# Fitting a nanobody to the strand face of a Nonomuraea ATP-binding protein

The chemical problem at this site was a mixed surface. Leucine, cysteine and aromatic side chains lay among glutamates and an arginine, so a binder had to cover greasy patches without stranding the charges beside them. The target was an ATP-binding protein from Nonomuraea, possibly just one domain of it. Every structure and effect described here came from computation, not measurement.

Target sequence: MNARQWRRLSRILRSLTKPAIARTGSWRLTRSAISADRALYLTRHCLLEWNLGSHGRVFEVLVGELVTHARGTIRLTLFYEEGLLRCAVEDDAPQGGSEQELYLVAQLSCCWGSTRTSAGKAIWFELPVHTHS

Starting nanobody: QVQLQESGGGLVQAGGSLRLSCAASGRTENINMMGWYRQAPGKERELVATINNNGRAFYADSVRGRFTIARDNAKNTVYLQMNSLNPEDTAVYYCNARGPSSSIFPREKYWGQGTQVTVSS

Predicted starting complex, target first:
């Protein structure tokens, strides 16, 4: 295929593609004995609303790990775009729990990180989610 | 700015193999994930495979066991070895790169122009 043919095919294929759909949800949770359960509830319902519920089991486990690791008041944010599902947990404590609480995130996520914020820290991970089967 | 240069697409018979390459250039010091998406006409773009800086790879179920992603960090290049190709693998394949983020929002994304893979029966 020459460059002119390739450019034509690319334009045609782009005209047939749907725009990428980004989805986001964000919630503030106070520190309590049920914060992990509330985070899982919010996550499950959010994923169902996004038509991702059948692929969320590992993701939900990792959300629980992040919420359990966090200290104080937290903001839970879920983001989806282009087959990647992201969870971020921001708290108001600059130091987290033991690093052992993050080993599962490191083992199972495709990417993760942490960042110091003005009030504390933000920890996030991403997983591929495949809805085609 | 990151630029992605793809190569290796083409026409192949069912059961055959192809190897795609994607080289990243520009401000590549912050790329921490590269991967491949594909899009067939009339369908949504789908994630095929991704690999992080530590070499951990993830695959769509439809390609697991047939495709292998690998990364050469010294060259900022990612490869997709595609074996046992079938007509359902026919699509435009796009290279994707993502950088780290200092926030809870999505990372900056970069896309290649795409390379056509056509699998004939």
């Amino acid at each position: 295929m020459n460059a002119r043919q390739w450019r034509r095919l690319s334009r045609i294929l782009r005209s047939l593609t749907k725009p990428a759909i980004a989805r986001t949800g964000s919630w503030r949770l106070t520190r309590s004995a049920i914060s992990a359960d509330r985070a899982l509830y919010l996550t499950r319902h959010c994923l169902l609303e996004w038509n991702l519920g059948s692929h969320g089991r590992v993701f939900e486990v990792l959300v629980g790990e992040l919420v359990t690791h966090a200290r104080g008041t937290i903001r839970l944010t879920l983001f989806y775009e282009e087959g990647l599902l992201r969870c971020a947990v921001e708290d108001d404590a600059p130091q987290g729990g033991s690093e052992q609480e993050l080993y599962l995130v490191a083992q199972l996520s495709c990417c993760w990180g942490s960042t110091r914020t003005s009030a504390g820290k933000a920890i996030w991970f991403e997983l591929p989610v495949h809805t085609h089967s | 700015q990151v630029q992605l240069q793809e190569s290796g697409g083409g026409l192949v018979q069912a059961g055959g193999s192809l190897r795609l390459s994607c080289a990243a250039s520009g401000r590549t010091e912050n790329i921490n994930m590269m991967g491949w998406y594909r899009q067939a006409p009339g369908k949504e773009r789908e994630l095929v495979a991704t690999i992080n800086n530590n070499g951990r790879a993830f695959y769509a179920d439809s390609v697991r066991g047939r495709f292998t992603i690998a990364r050469d960090n010294a060259k900022n290049t990612v490869y997709l070895q595609m074996n046992s190709l079938n007509p359902e693998d026919t699509a435009v394949y796009y290279c994707n790169a993502r950088g780290p983020s200092s926030s809870i929002f999505p990372r900056e994304k970069y896309w290649g122009q795409g390379t056509q893979v056509t699998v004939s029966s």

Numbering runs sequentially along each chain and follows no antibody scheme. Each trial was built on and compared with the best design so far, called the reference.

## CDR3 and CDR2 across the strands

Trial 1 made the replacement S102N in CDR3, where the serine only grazed the target's T115. With S102N engineered in, the target was predicted to find the binder an essentially unchanged partner. The asparagine grazed T115 too, suggesting that one small polar group served as well as another here. The starting design remained the reference.

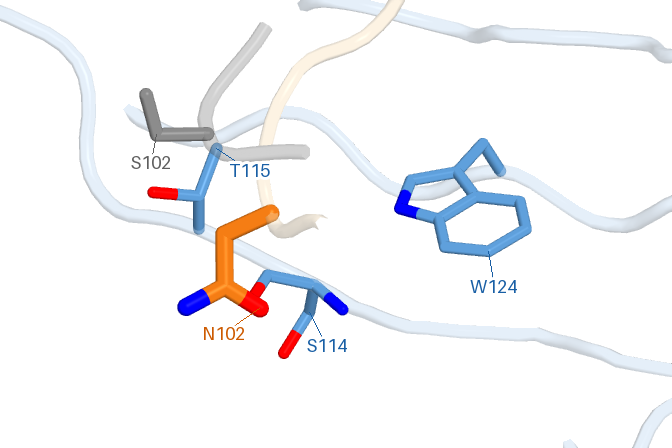
S102N near the target's S114, T115 and W124, with the old side chain gray, the new one orange and target residues blue. Each close-up shows one of several predicted models, with close polar atoms joined by dashes; the text follows the consensus of the predictions, so the two can differ.

Trial 2 combined R56L in CDR2 with R107F in CDR3. R56 had hydrogen-bonded to the backbone of the target's Q107, while R107 had packed on C111 and formed a salt bridge with E126, close to the like-charged R86. As a result of the pair, predicted affinity was lost. L56 made only glancing contact, F107 lay against the target's R86, W124 and E126, and the binder's R98 took over the salt bridge. The new aromatic packing apparently did not offset the costs, though neither replacement could be blamed alone.

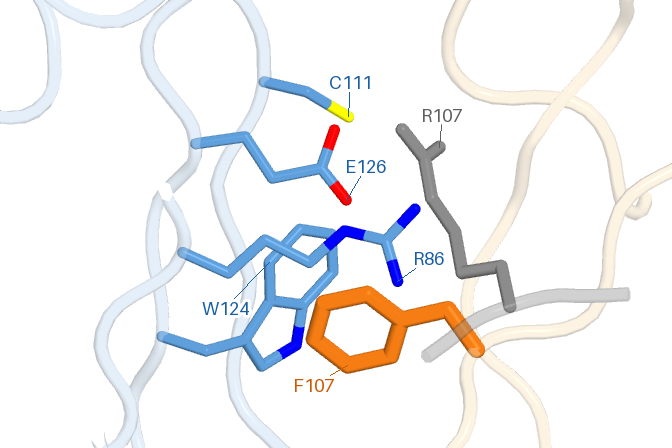
R107F with the target's R86, C111, W124 and E126.

Trial 3 paired F58D in CDR2 with R107P. F58 had rested on the target's C110 and P128, and R107 had bridged to E126. Together they made modelled binding weaker. The pose shifted, D58 kept only P128, and P107 hardly reached the target, leaving E126 to the binder's R98. A short carboxylate was plausibly a poor cover for a nonpolar patch.

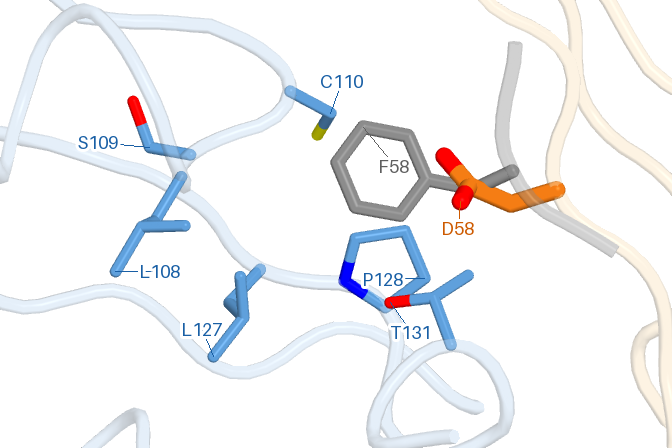
F58D with target residues including C110, L127 and P128.

Trial 4 tested R98I and S102G, both in CDR3. R98 had packed on the target's L84, and S102 had brushed T115. After these replacements, the binder was predicted to bind more loosely. I98 scarcely reached L84. Although binder F105 gained packing on T77 and F79, both it and S103 lost their backbone hydrogen bonds to the target's R86. A shorter side chain or a more flexible loop could have been responsible.

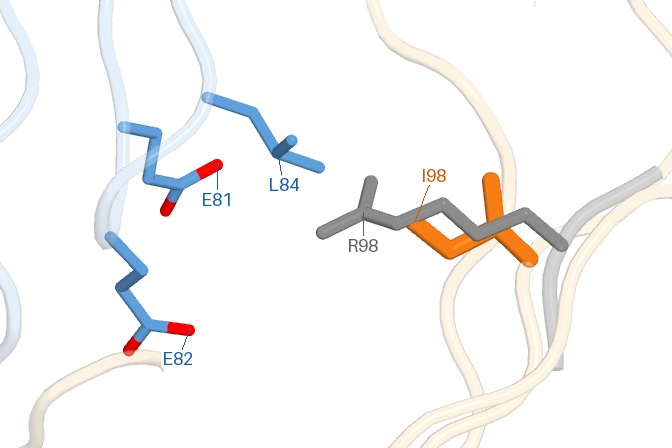
R98I with the target's E81, E82 and L84.

## CDR1 and the patch around L84

Trial 5 made the single replacement M33L in CDR1, where methionine had packed on the target's L84 and C111. The short version for M33L: better predicted binding. Leucine kept both contacts and added C110, while the binder's R107 gained packing on R86. Its branched, less flexible side chain probably fitted this hydrophobic patch more snugly. This design became the reference.

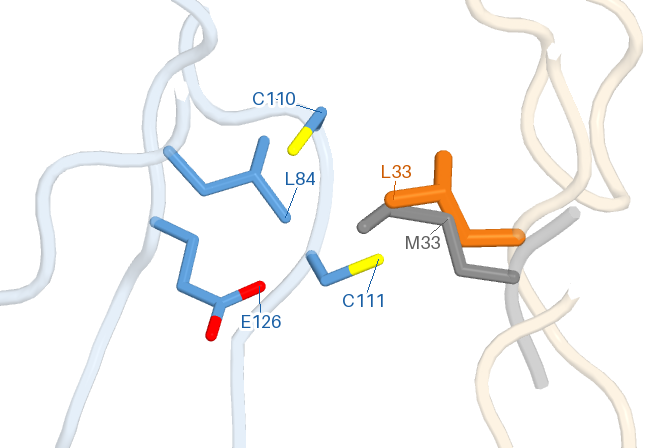
M33L with the target's L84, C110, C111 and E126.

Trial 6 combined L33I with S101G in CDR3. L33 had covered the target's L84, C110 and C111, and S101 had lain against W124. The variant showed poorer computed binding. I33 retained only C110, and G101 had no lasting contact. Isoleucine branches closer to the backbone than leucine and may not have spanned the patch, although losing the serine could also have mattered.

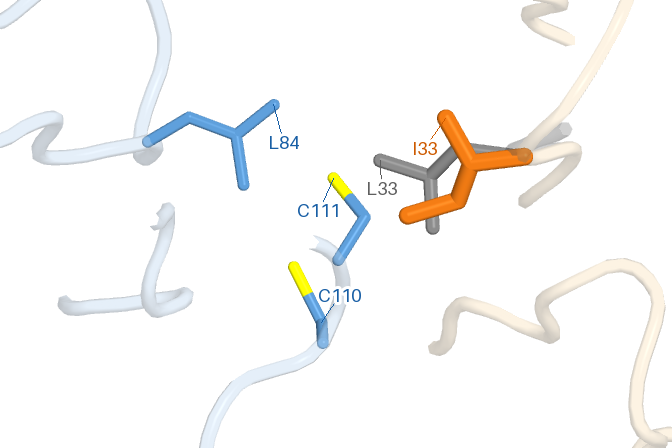
L33I with the target's L84, C110 and C111.

## CDR2 and the edge around C110

Trial 7 tested R56I with R107P. R56 had bonded to the backbone of the target's Q107, and R107 had touched R86 and C111 while pairing with E126. With both engineered in, the target was predicted to find the binder about as good a partner as before, so the reference stayed. I56 had no steady contact and P107 very little. However, the binder's R98 switched from E82 to E126, and its S101 gained a hydrogen bond to R86. Those adjustments may have compensated, and neither replaced arginine looked indispensable.

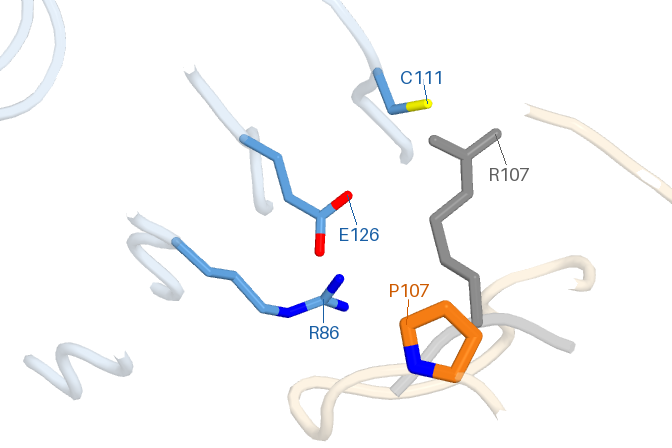
R107P with the target's R86, C111 and E126.

Trial 8 made N52L alone. This CDR2 asparagine had hydrogen-bonded to the backbone of the target's C110. As a result of N52L, a great deal of predicted affinity was lost. No reliable pose emerged, so there were no new contacts to read. Leucine is similar in size but has no side-chain hydrogen-bonding group, which suggested that the amide helped anchor the binder.

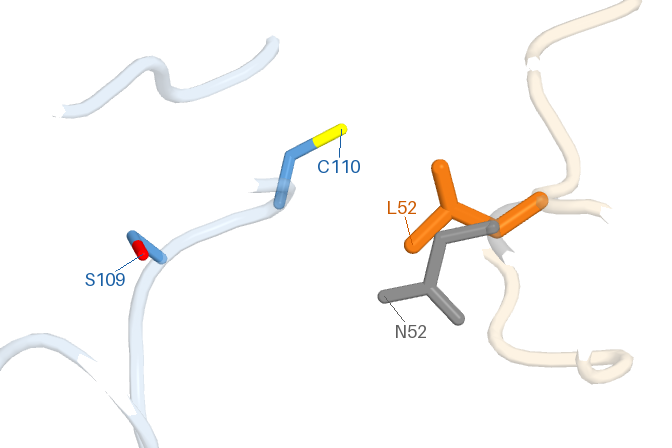
N52L with the target's S109 and C110.

Trial 9 paired F58Y with R107L. F58 had packed on the target's C110 and P128, and R107 had contacted R86, C111 and E126. The pair made expected binding weaker. Y58 held only P128, and L107 had no persistent contact. The binder's R98 again moved to E126, and both it and K109 lost their salt bridges to E82. Since trial 7 had tolerated losing R107, I suspected the tyrosine's added hydroxyl, but this trial did not isolate it.

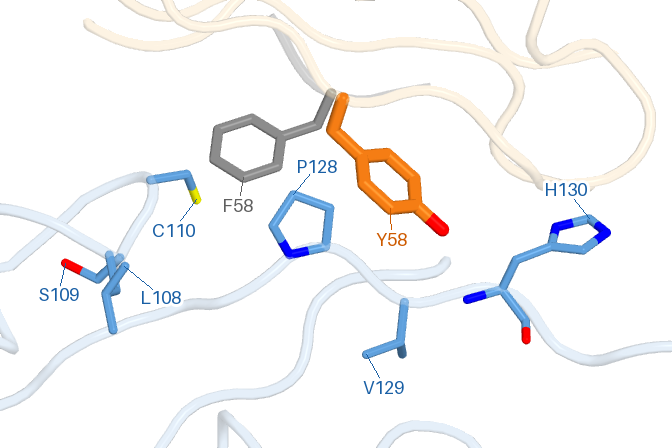
F58Y with target residues including C110, P128 and H130.

Trial 10 combined F58P with I104V in CDR3. F58 had spanned the target's C110 and P128, whereas I104 had only skimmed R86. After the two replacements, the model had the binder holding more loosely. V104 gained packing on A88, but P58 touched only P128. Proline probably lacked the reach of the phenyl ring, and it may also have strained the backbone.

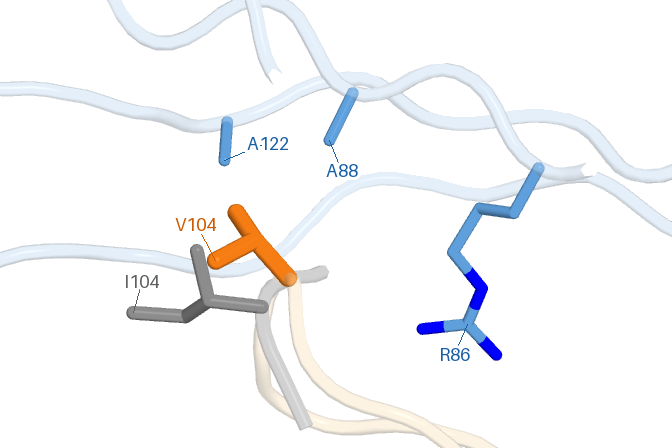
I104V with the target's R86, A88 and A122.

## The face around F79 and R86

Trial 11 tested L33R with F105Y in CDR3. L33 had occupied the target's L84, C110 and C111 patch, and the backbone of F105 had bonded to R86. The short version for this pair: far worse predicted binding. In a shifted pose, R33 kept only C111 of that patch and bridged to E126, near the positive R86, while the binder's R107 lost its own bridge. Y105 packed on F79 without the backbone bond. Trading hydrophobic cover for a charge that competed for E126 was a likely cost, though the tyrosine may have contributed.

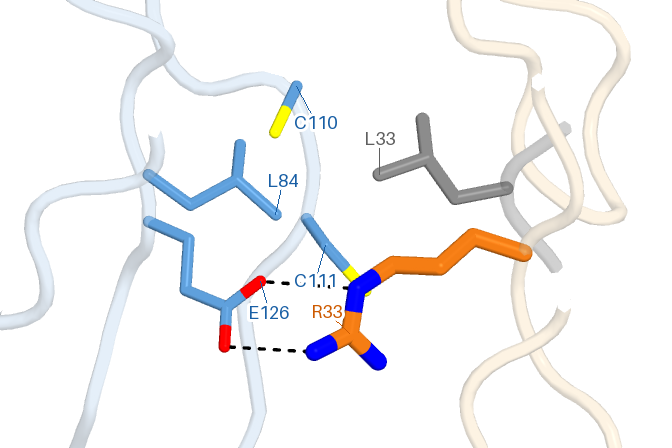
L33R with the target's L84, C110, C111 and E126.

Trial 12 made the adjacent CDR3 replacements F105P and P106L. F105 had supplied a backbone bond to the target's R86, and P106 had packed on F79. This variant showed better modelled binding and became the reference. The pose shifted, with P105 packing on T77 and F79 and L106 also touching F79. The backbone bond survived, as it could through proline's carbonyl, and the binder's R98 gained a salt bridge to E81. Moving the proline one place earlier may have shaped the loop better for this surface, but the credit belonged to the pair.

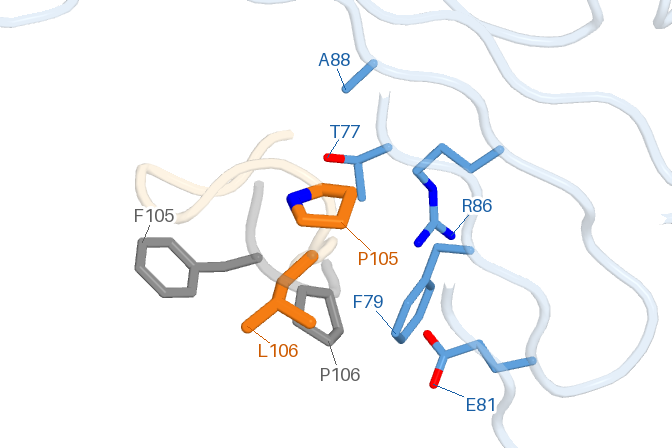
F105P and P106L with the target's T77, F79, E81, R86 and A88.

Trial 13 combined N54K in CDR2 with I104S. N54 had made no steady contact, while I104 had by now settled on the target's T115 and W124. With these engineered in, the target was predicted to find the binder a tighter partner, and the reference changed accordingly. The pose moved again. K54 made no steady contact either, but the backbone of S104 bonded to R86 as that of P105 let go. Binder S101 gained a hydrogen bond to W124, and framework L47 and A60 packed on P128 and H130. The smaller serine may have let the loop reseat, though a longer-range effect of the lysine could not be excluded.

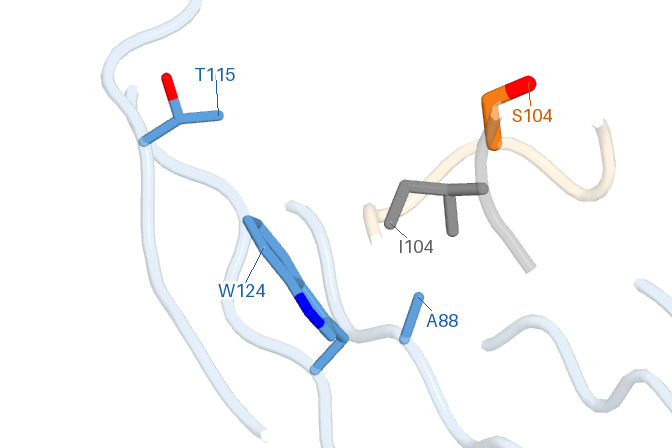
I104S with the target's A88, T115 and W124.

## The loops around W124 and P128

Trial 14 paired L33I with S102I. L33 had covered the target's L84, C110 and C111, and the backbone of S102 now bonded to R86. As a result of these replacements, computed affinity fell sharply. The model could not place the binder with confidence, so contacts offered no explanation. Isoleucine at 33 had already featured in a weaker design, and a bulky, branched residue at 102 might also have disturbed the loop.

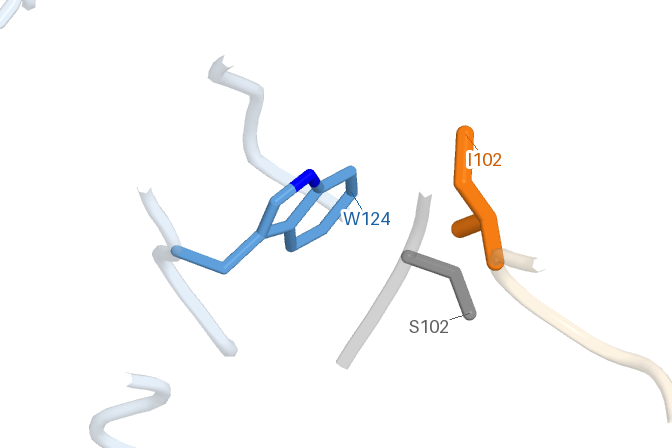
S102I near the target's W124, with the variant laid onto the earlier design's pose.

Trial 15 tested N32Y in CDR1 with R107P. N32 had lightly touched the target's C111, and R107 had bridged to E126. The pair made predicted binding much weaker. Y32 hydrogen-bonded to R86 and E126 and packed on C111 and W124, while P107 lay on R86. But the pose shifted, and the binder's L33, L47 and R56 came off L84, P128 and L108, respectively. The large ring may have won its local contacts by levering other parts of the interface apart.

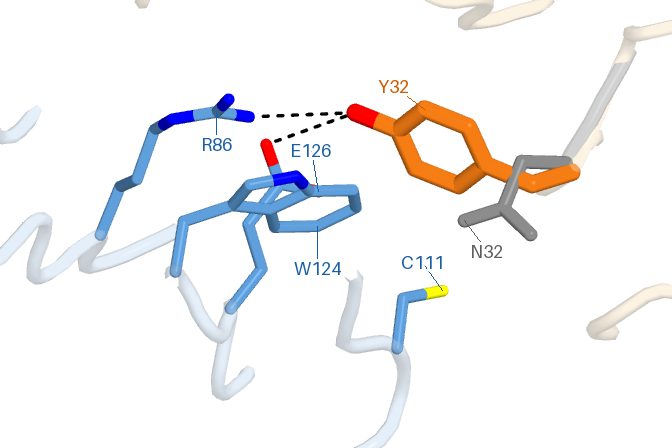
N32Y with the target's R86, C111, W124 and E126, with the old binder laid onto the new pose.

Trial 16 combined F58H with S103G in CDR3. F58 had packed on the target's C110 and P128, and S103 on W124. After both replacements, the binder was expected to bind more loosely. H58 kept only P128, and G103 barely met the surface. The pose shifted, costing the framework contacts with P128 and H130 and the bond from binder S101 to W124. A more polar ring and a looser loop were both plausible causes.

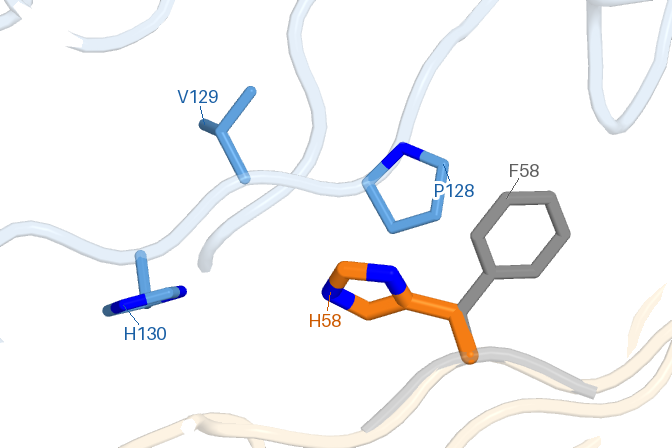
F58H with the target's P128, V129 and H130, with the old binder laid onto the new pose.

## The interface as a whole

The best design came from trial 13 and carried M33L, N54K, I104S, F105P and P106L. Its predicted binding was far better than that of the start, and its interface was modelled with confidence.

Final nanobody: QVQLQESGGGLVQAGGSLRLSCAASGRTENINLMGWYRQAPGKERELVATINNKGRAFYADSVRGRFTIARDNAKNTVYLQMNSLNPEDTAVYYCNARGPSSSSPLREKYWGQGTQVTVSS

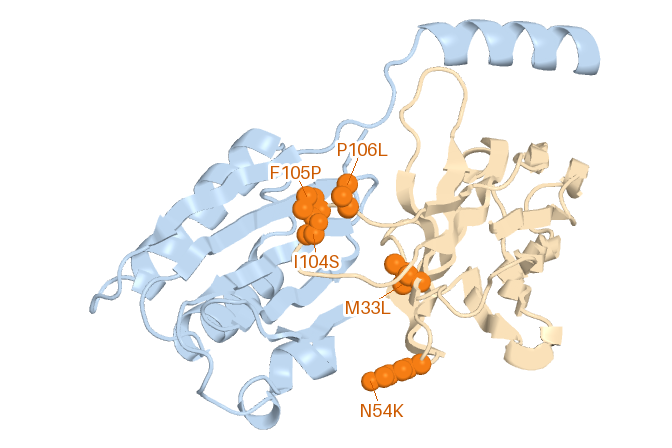
The whole final complex, with the target pale blue, the binder pale orange and the side chains that differ from the start as orange spheres.

The predictions favored leucine at binder position 33, covering the target's L84, C110 and C111, and asparagine at 52, bonding to the C110 backbone. These two had the clearest evidence, from single replacements. Phenylalanine at 58 also looked important: all four alternatives lost C110 and belonged to designs with weaker predicted binding, although each came with a second replacement.

In CDR3, the favored arrangement was small polar residues at 101 to 104, set against the target's W124 and offering backbone bonds to R86, followed by a proline on F79 and then a leucine. Binder R98 and K109 met the target's acidic E81 and E82 patch, and E126 usually found an arginine partner, though not necessarily R107. Framework Y37, L47, A60 and D61 completed the contact along E82, P128 and H130.

With the same caution about paired replacements, the predictions argued against isoleucine or arginine at 33, leucine at 52, a bulky ring at 32 and glycine at 101 to 103. They did not favor new local contacts that came at the expense of covering L84 and C110.